# Designing a nanobody against an RNA-binding S4 domain-containing protein

Target, an RNA-binding S4 domain-containing protein from Actinomycetota (possibly just one domain of it): MTSEPVIEVPIHDDAIRLGQLLKLSGVVEDGAEARELIQTGRVSVDGEVETRRAHQVAPGSRVELPGVVLTVVHAGTES

Starting nanobody, numbered sequentially along the chain: QVQLVESGGGLVQAGGSLRLSCAASGNISSFAIMGWYRQTPGSQRELVATIASRKGVFAGNTNYVDSVKGRFTISGDNAKNTVYLQMSSLKPEDTAVYYCNLRQLSTPRFEAYDYWGQGTQVTVSS

This is the structural model for those sequences.
């Protein structure tokens, strides 16, 4: 089994900006931490390193950072 | 340095309930993931449930392995730095040693650190 804990992050929209996703999940305290984590190449989206905090992440995506994996899910049928 | 102490294991009949506790001491960061893993002899340690903190508060951010969804509930008590696993509708296949885990991410380097408890035996008999 992969040893990384997984956090499911529900979103109501079709996508969320990567920096906003990190803040929403609680892994960073603010936008400055999100930017630092992303811009230093410590975040991968669906297996590829992503350095743009404005990159759009959709439900079904797997976002990896040191020590934890985020999975983006749709919060429901509300749209 | 973080130390974890599990308690609450034991022997219970199938269909019964147990509540595991994991008390954490030491310096715990504002973001941390606590959880429970279980292991049977000859198998790898399997994740059971996790709960993540936001700003030092364990609320919401939970995840469960499919085999325990609807039966197990993870929760936190931030005043005590303690996480609970409420296990209901227990089955013989839930028999295992249950280990508490705490993972935290240091800043600004964003390095992950794991701490493990000693384990507590849960045995579910028919």
């Amino acid at each position: 089994m992969t040893s990384e804990p997984v956090i499911e992050v529900p979103i109501h929209d079709d996508a969320i900006r990567l920096g906003q996703l990190l803040k929403l999940s609680g892994v960073v305290e603010d936008g400055a931490e999100a930017r630092e984590l992303i811009q230093t190449g410590r975040v991968s989206v669906d297996g590829e390193v992503e350095t743009r905090r404005a990159h759009q992440v959709a439900p079904g995506s797997r976002v990896e950072l040191p020590g934890v994996v985020l999975t983006v899910v749709h919060a429901g049928t509300e749209s | 340095q973080v130390q974890l102490v599990e308690s609450g294991g034991g022997l219970v009949q199938a269909g019964g309930s147990l509540r595991l506790s994991c008390a954490a001491s030491g310096n715990i960061s504002s973001f941390a993931i606590m959880g429970w893993y279980r292991q049977t002899p000859g198998s790898q340690r399997e994740l059971v449930a996790t709960i993540a903190s936001r700003k030092g508060v364990f609320a919401g951010n939970t995840n469960y392995v499919d085999s325990v969804k609807g039966r197990f509930t993870i929760s936190g008590d931030n005043a005590k730095n303690t996480v609970y696993l409420q296990m209901s509708s227990l089955k013989p296949e839930d028999t295992a040693v249950y280990y508490c885990n705490l993972r935290q991410l240091s800043t600004p380097r964003f390095e992950a650190y794991d701490y493990w408890g000693q384990g507590t035996q849960v045995t579910v008999s028919s």

However plausible they seem, all structures and binding effects here are computed, not measured.

## 1. F110I

The binder's Phe110, in CDR3, rests against the target's Glu36 and Leu37, and its backbone hydrogen-bonds to Arg42. Does F110I bring a predicted gain, a loss or no change?

A loss, so the starting design remains the running best. The mutant has no reliable modelled placement on the target. Isoleucine is hydrophobic too, but its short, branched side chain may be a poor substitute for a flat ring.

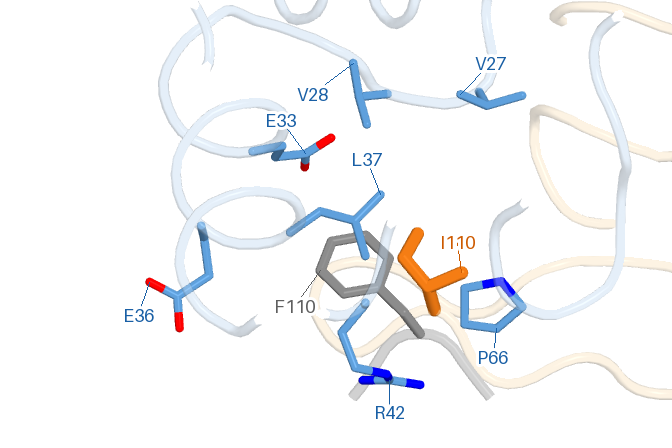
F110I near the target's Glu36, Leu37 and Arg42, with the old side chain gray, the new one orange and target residues blue. Only one of the repeated predictions is pictured each time, with dashes for its possible hydrogen bonds; the text goes by what most predictions agree on, which may be fewer bonds.

## 2. L105W

Leu105, also in CDR3, lies against Pro66 in a target loop. After L105W, how well is this binder expected to bind?

Probably better than before, and the replacement is kept. Trp105 hydrogen-bonds to the backbone of Pro66 and covers Gly67 and Val68. Its broad ring system and NH donor plausibly suit a loop where glycine leaves the backbone accessible. In the binder's framework, Tyr37 also gains contact with the target's Thr2, and Asn61 a hydrogen bond to the Glu8 backbone.

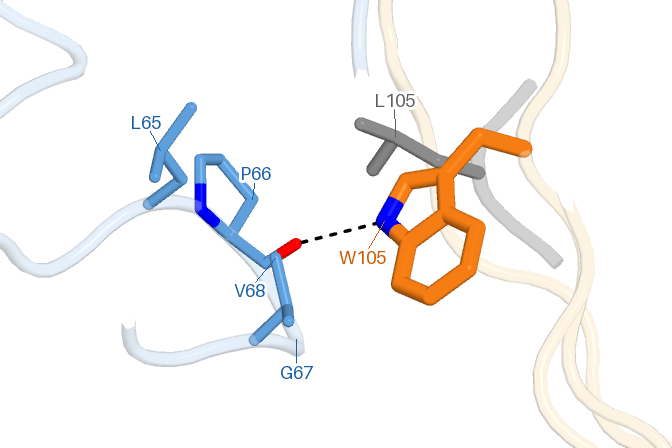
L105W beside the target's Pro66, Gly67 and Val68.

## 3. A52Q

In CDR2, little Ala52 touches Ile7 on a target strand. Is the A52Q mutant predicted to improve on the running best?

Yes, it is an improvement and is carried forward. Gln52 keeps the Ile7 contact and hydrogen-bonds to the backbone of the target's Ser25, although the binder's Asn61 loses touch with Ile7. Glutamine seems to serve both neighbors, with a nonpolar stem for the isoleucine and an amide tip for the backbone.

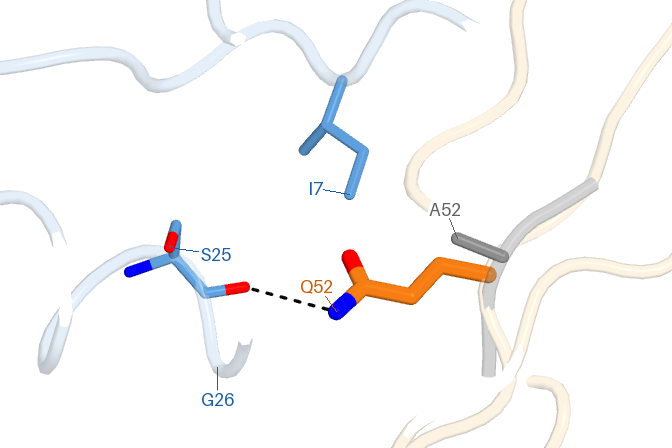
A52Q with the target's Ile7, Ser25 and Gly26.

## 4. F110M

In the running best, Phe110 nestles among the target's Val27, Leu37, Leu65 and Pro66, with its backbone still bonded to Arg42. Is predicted binding better after F110M, or not?

It is worse, and phenylalanine stays. Met110 reaches only Leu37 and Leu65, and the Arg42 bond is gone. A slender, flexible chain probably fills this hydrophobic patch less completely than a ring.

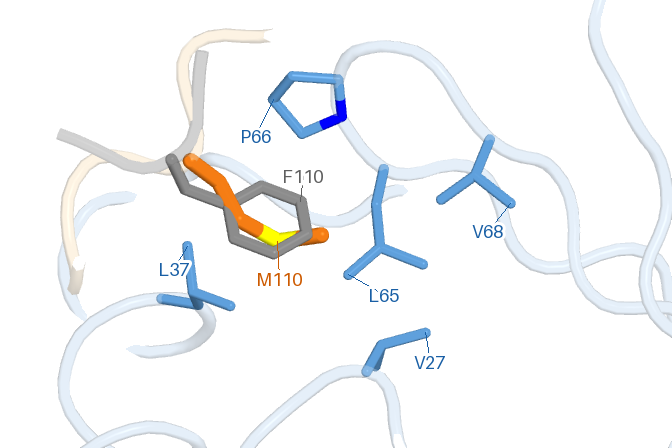
F110M among the target's Val27, Leu37, Leu65 and Pro66.

## 5. Q52F

The binder's Gln52 bridges the target's Ile7 and the Ser25 backbone. Should we expect a gain, a loss or no change from Q52F?

A large loss, so Gln52 remains. Phe52 contacts Ile7 and Gly26 but cannot make the Ser25 hydrogen bond, and a new salt bridge from the binder's Arg54 to Glu29 does not compensate. Alanine lacked that hydrogen bond too, so the ring's bulk may add to the cost.

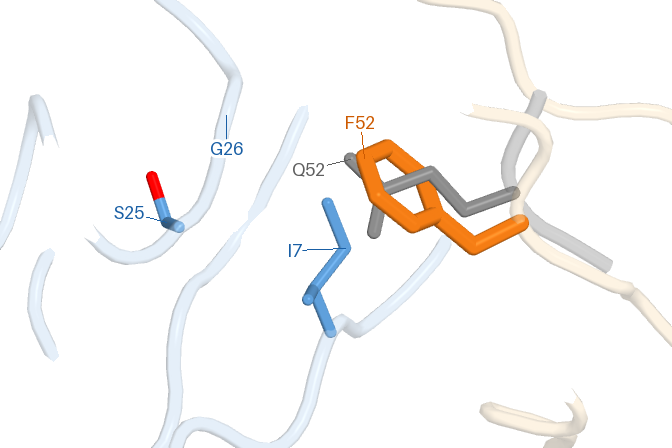
Q52F next to the target's Ile7, Ser25 and Gly26.

## 6. I33W

Ile33, in CDR1, sits against the target's Pro5 and Ile7. How well is the binder likely to bind after I33W?

Probably far less well than before, and the mutant is set aside. No dependable pose emerges for the complex. Tryptophan may simply be too large for the space beside these two residues.

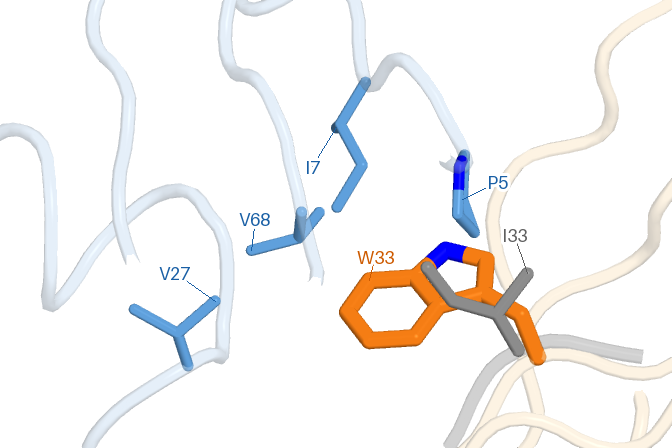
I33W near the target's Pro5, Ile7, Val27 and Val68.

## 7. R109K

Arg109, in CDR3, uses its backbone to hydrogen-bond to the target's Arg42. Would R109K be a predicted improvement on the running best?

No, the two are roughly equal, and Arg109 stays for now. Lys109 makes the same bond, while the binder's Arg54 picks up a contact with Gly26. A bond made by the main chain presumably depends little on which long side chain is attached.

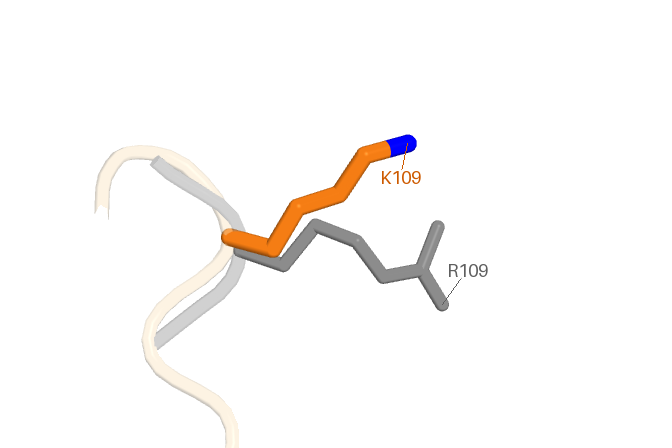
R109K, with no target residue near enough to be drawn.

## 8. I28L/Q52F/W105L

The binder's Ile28, in CDR1, has no consistent target contact. Gln52 meets the target's Ile7 and Ser25, and Trp105 spans Pro66 to Val68. Is modelled binding better after I28L/Q52F/W105L, or not?

It is much worse, and none of the three is kept. The binder's position on the target becomes uncertain. Q52F was already costly alone, and W105L undoes an earlier gain, so these two could account for the result. The effect of I28L cannot be separated.

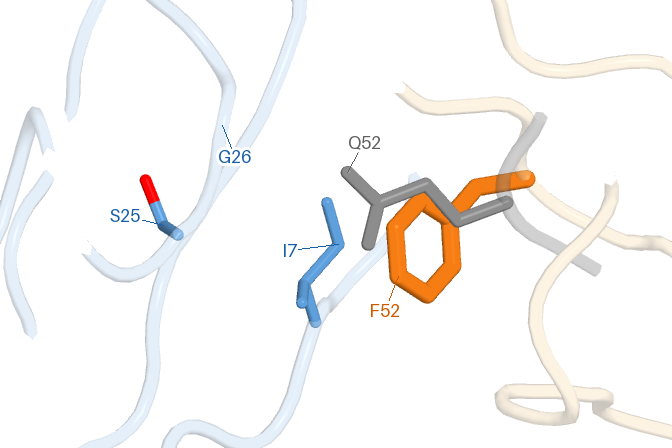
The Q52F replacement of this mutant, beside the target's Ile7, Ser25 and Gly26.

## 9. F31Y/I33T/A112L

In CDR1, Phe31 lies against the target's Ile7, Gly26 and Val27, and Ile33 against Pro5 and Ile7. Ala112, in CDR3, only grazes the target's Pro66 and Gly67. Is the prediction for F31Y/I33T/A112L a gain, a loss or no change?

A large loss, leaving the running best as it was. The mutant settles into no convincing pose. Two new hydroxyls on a hydrophobic face could be responsible, as could crowding by Leu112, but no single replacement can be blamed.

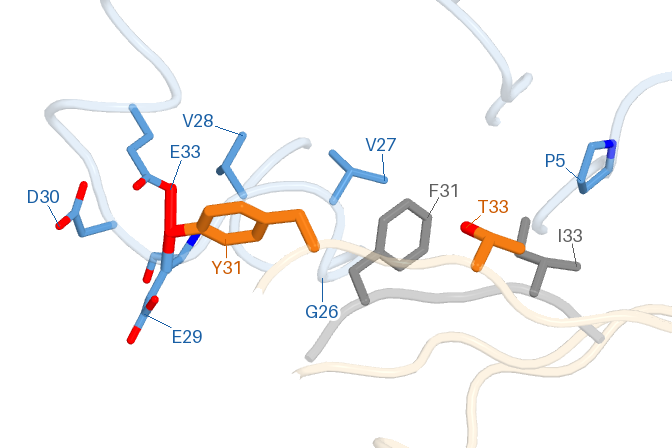
F31Y and I33T near the target's Pro5, Gly26, Val27 and Glu29.

## 10. F110L

The binder's Phe110 covers the target patch of Val27, Leu37, Leu65 and Pro66, and bonds to Arg42 through its backbone. After F110L, how well should this binder bind?

Probably much less well, so Phe110 is retained. Leu110 keeps the backbone bond but loses all four packing contacts. Taken with isoleucine and methionine, this suggests that hydrophobicity is not enough and the ring's size and shape matter.

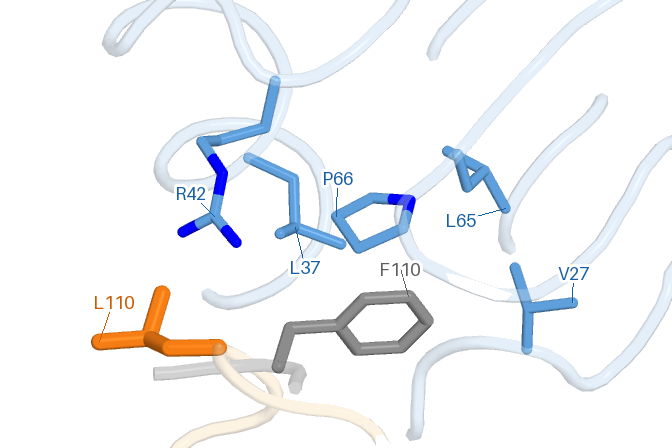
F110L with the target's Val27, Leu37, Arg42, Leu65 and Pro66.

## 11. R103Y

Arg103, in CDR3, forms a salt bridge with the target's Glu4, leans on Pro5 and hydrogen-bonds to the Gly67 backbone. Is the R103Y mutant predicted to beat the running best?

No, it is a long step backward and is dropped. Its placement is too uncertain to read contacts from. Tyrosine removes the charge and puts a rigid ring where a flexible chain lay, and either change might matter.

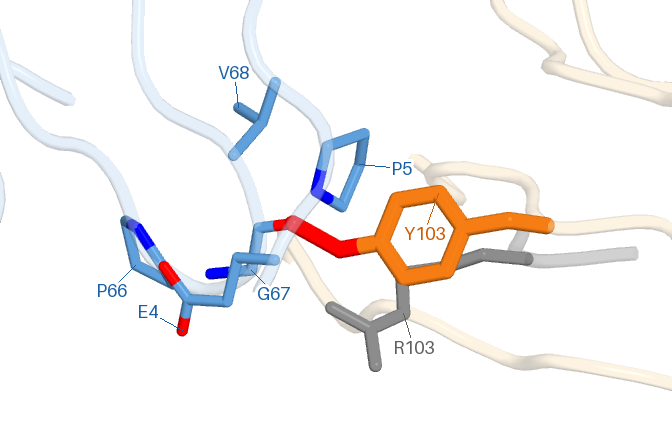
R103Y among the target's Glu4, Pro5 and Gly67.

## 12. R103M

The same Arg103 links the binder to the target's Glu4, Pro5 and Gly67. Is binding expected to be better after R103M, or not?

Not better, but about unchanged, so arginine stays. Met103 gives up the polar bonds and settles against Gly67 and Val68. The binder's Trp105 shifts from those two residues to Val27 and Leu37, its Thr50 gains contact with Pro5, and its Phe110 loses Leu65. The salt bridge thus appears replaceable, and tyrosine's problem was more likely shape than charge.

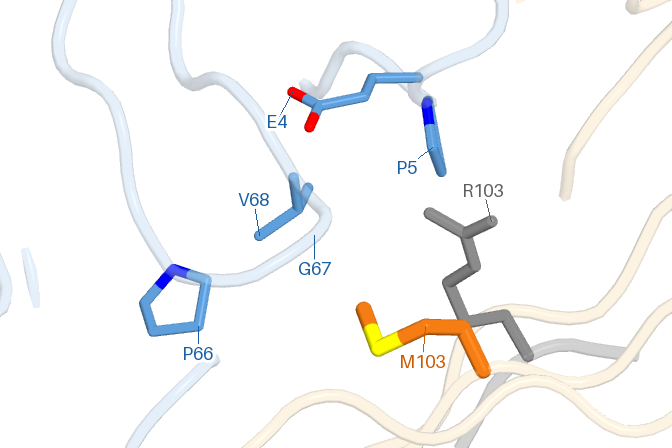
R103M beside the target's Glu4, Pro5, Gly67 and Val68.

## 13. I33L/Q104M/R109E

The binder's Ile33 touches the target's Pro5 and Ile7, Gln104 in CDR3 has no lasting target contact, and Arg109 bonds through its backbone to Arg42. Does I33L/Q104M/R109E give a computed gain, a loss or no change?

A gain, and all three replacements join the running best. Leu33 and Glu109 keep their predecessors' contacts, Met104 makes no steady one, and the binder's Asn61 regains Ile7. Leucine may fit more snugly, or glutamate may be more comfortable than arginine near the positive Arg42. The contacts do not settle which replacement helps.

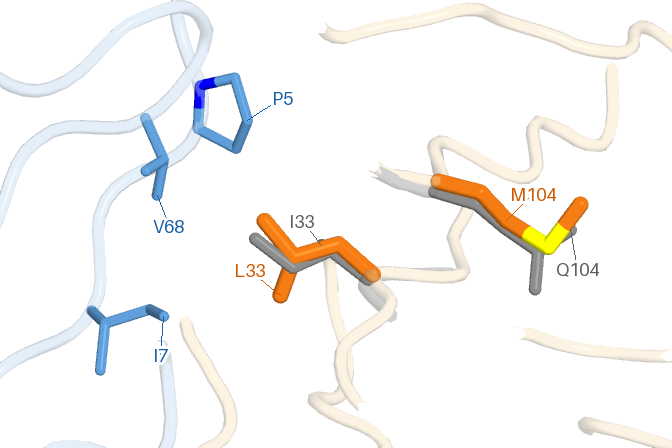
I33L and Q104M, with the target's Pro5, Ile7 and Val68.

## 14. L33I/M34W/W105L

The binder's Leu33 meets the target's Pro5 and Ile7, Met34 in CDR1 makes no regular contact, and Trp105 lies along Pro66, Gly67 and Val68. How well is the binder predicted to bind after L33I/M34W/W105L?

Probably far less well, and the running best stands. Leu105 touches only Pro66, and Ile33 trades Ile7 for Val68. The binder's Phe31 moves from Ile7 to Gly26, Ser30 loses its bond to Glu29, and Arg54 leaves Leu24 for Val27 and Val28. Reversing L105W plausibly contributes. Trp34 has no steady target contact but might distort CDR1, and the three effects cannot be untangled.

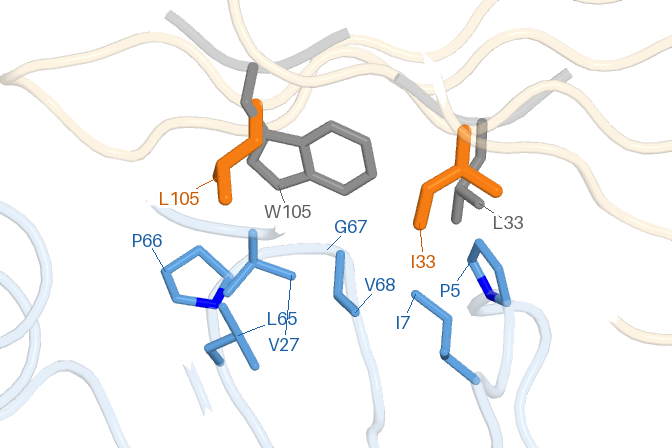
L33I and W105L with the target's Pro5, Ile7, Pro66, Gly67 and Val68.

## 15. L33F

Leu33 of the binder rests on the target's Pro5 and Ile7. Is L33F a predicted improvement on the running best?

No, it is a big step backward, and leucine stays. Phe33 keeps both contacts and adds Val68, while the binder's Leu47 reaches Ser3. However, the binder's Arg54 and Asn61 lose their hydrogen bonds to the backbones of Ser25 and Glu8, respectively. The larger ring may wedge the binder out of position, so extra contact need not mean a better fit.

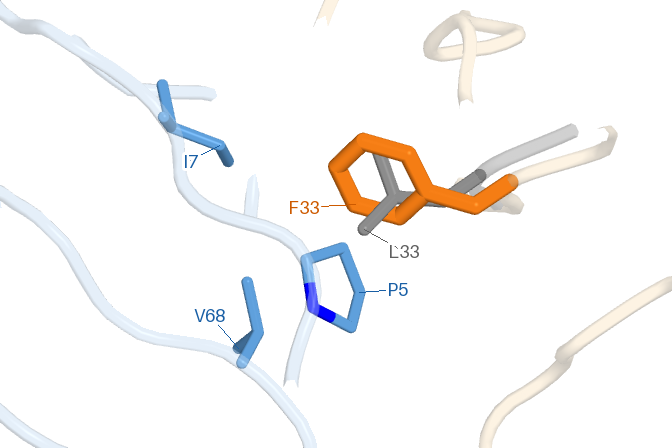
L33F against the target's Pro5, Ile7 and Val68.

## 16. L33S

The starting point is again the binder's Leu33, in contact with the target's Pro5 and Ile7. Is predicted binding better after L33S, or not?

It is far worse, and serine is not adopted. No trustworthy pose is found. A small polar side chain probably leaves this hydrophobic spot unfilled, where tryptophan and phenylalanine seem to overfill it.

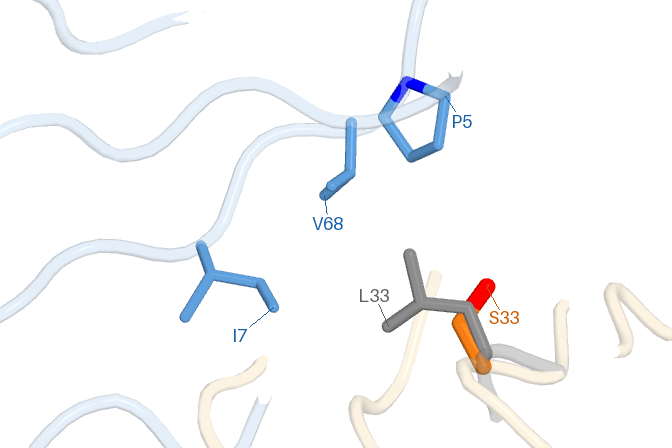
L33S laid onto the earlier design's pose, near the target's Pro5, Ile7 and Val68.

## 17. S30A

Ser30, in CDR1, hydrogen-bonds to Glu29 in a target loop. Is S30A modelled as a gain, a loss or no change?

Essentially no change, so Ser30 remains. Ala30 still touches Glu29 without the hydrogen bond, and the binder's Phe110 loses its backbone bond to Arg42. The serine's bond may be worth little because water can satisfy the glutamate about as well.

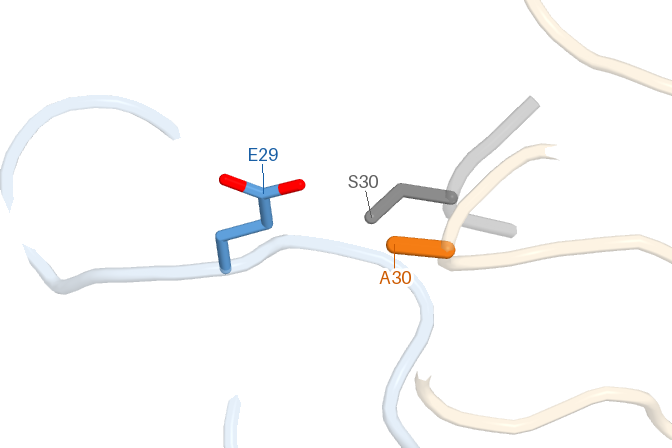
S30A beside the target's Glu29.

## 18. R54F

Arg54, in CDR2, hydrogen-bonds to the backbones of Leu24 and Ser25 at the end of a target helix. After R54F, how well is this binder expected to bind?

Probably less well than before, and arginine is kept. Phe54 only lies against Gly26, and the binder's Asn61 loses its bond to Glu8. The end of a helix offers free carbonyl oxygens, which likely favor arginine's positive, hydrogen-donating tip over a nonpolar ring.

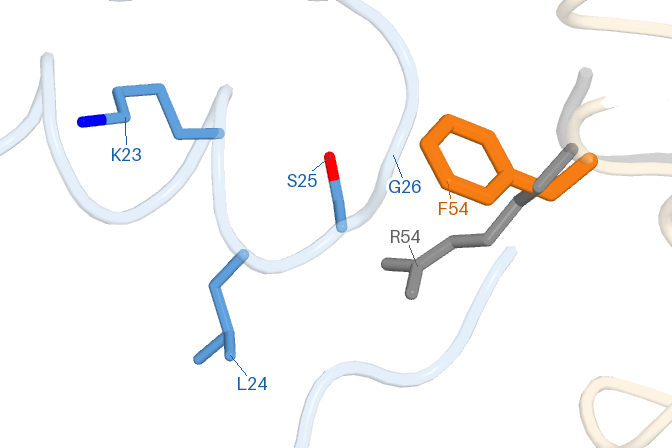
R54F near the target's Lys23, Leu24, Ser25 and Gly26.

## 19. Q52Y

The binder's Gln52 touches the target's Ile7 and hydrogen-bonds to the Ser25 backbone. Is the Q52Y mutant predicted to improve on the running best?

No, it falls far behind, and glutamine stays. Tyr52 keeps Ile7, but its hydroxyl does not recover the Ser25 bond. The binder's Arg54 also loses both backbone bonds, and Asn61 its Ile7 contact. As with phenylalanine, a ring appears too bulky here.

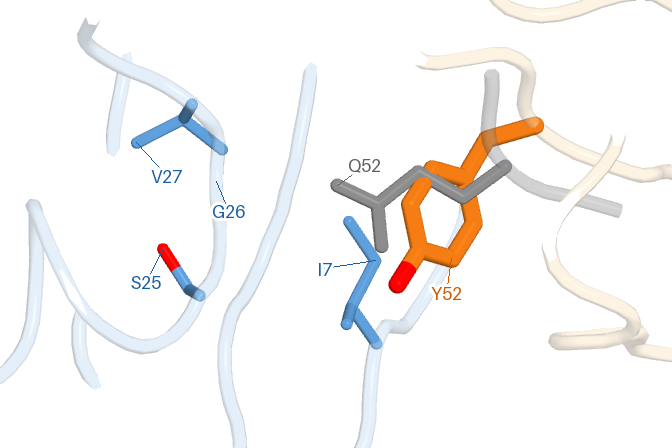
Q52Y with the target's Ile7, Ser25, Gly26 and Val27.

## The resulting design

The best design overall comes from mutant 13 and carries I33L/A52Q/Q104M/L105W/R109E. It is predicted to bind far better than the starting nanobody, with a confidently modelled interface.

Final sequence: QVQLVESGGGLVQAGGSLRLSCAASGNISSFALMGWYRQTPGSQRELVATIQSRKGVFAGNTNYVDSVKGRFTISGDNAKNTVYLQMSSLKPEDTAVYYCNLRMWSTPEFEAYDYWGQGTQVTVSS

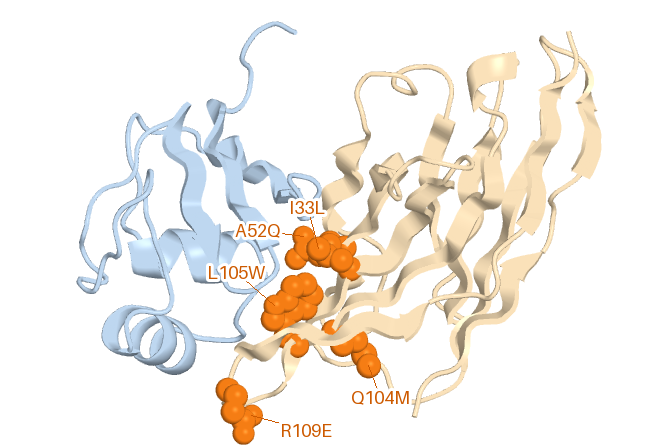
The whole final complex, with the target pale blue, the binder pale orange and side chains that differ from the start as orange spheres.

## What this target wants from a binder

The predictions favor hydrophobic side chains sized to each site. Binder position 110 does best as phenylalanine, against the target's Leu37, Leu65 and Pro66, and position 105 as tryptophan, along Pro66 to Val68. Position 33 suits a medium aliphatic side chain, leucine or isoleucine, on Pro5 and Ile7. The binder's Phe31 covers Ile7, Val27 and Val68, though it is never varied alone.

They also favor hydrogen bonds to the target's backbone. The binder's Gln52 reaches Ser25, Arg54 reaches Leu24 and Ser25, Asn61 reaches Glu8, and Trp105 reaches Pro66.

Other positions look more forgiving. Binder position 103 accepts a long, flexible side chain, either arginine paired with the target's Glu4 or methionine, and position 30 accepts serine or alanine. The target's Arg42 is held by the backbones of binder residues 109 and 110 and by a salt bridge from Glu111, with latitude in the side chain at 109.

The predictions argue against the aromatic replacements tried at binder positions 33, 52, 54 and 103, a small polar residue at 33, and the loss of the rings at 105 and 110.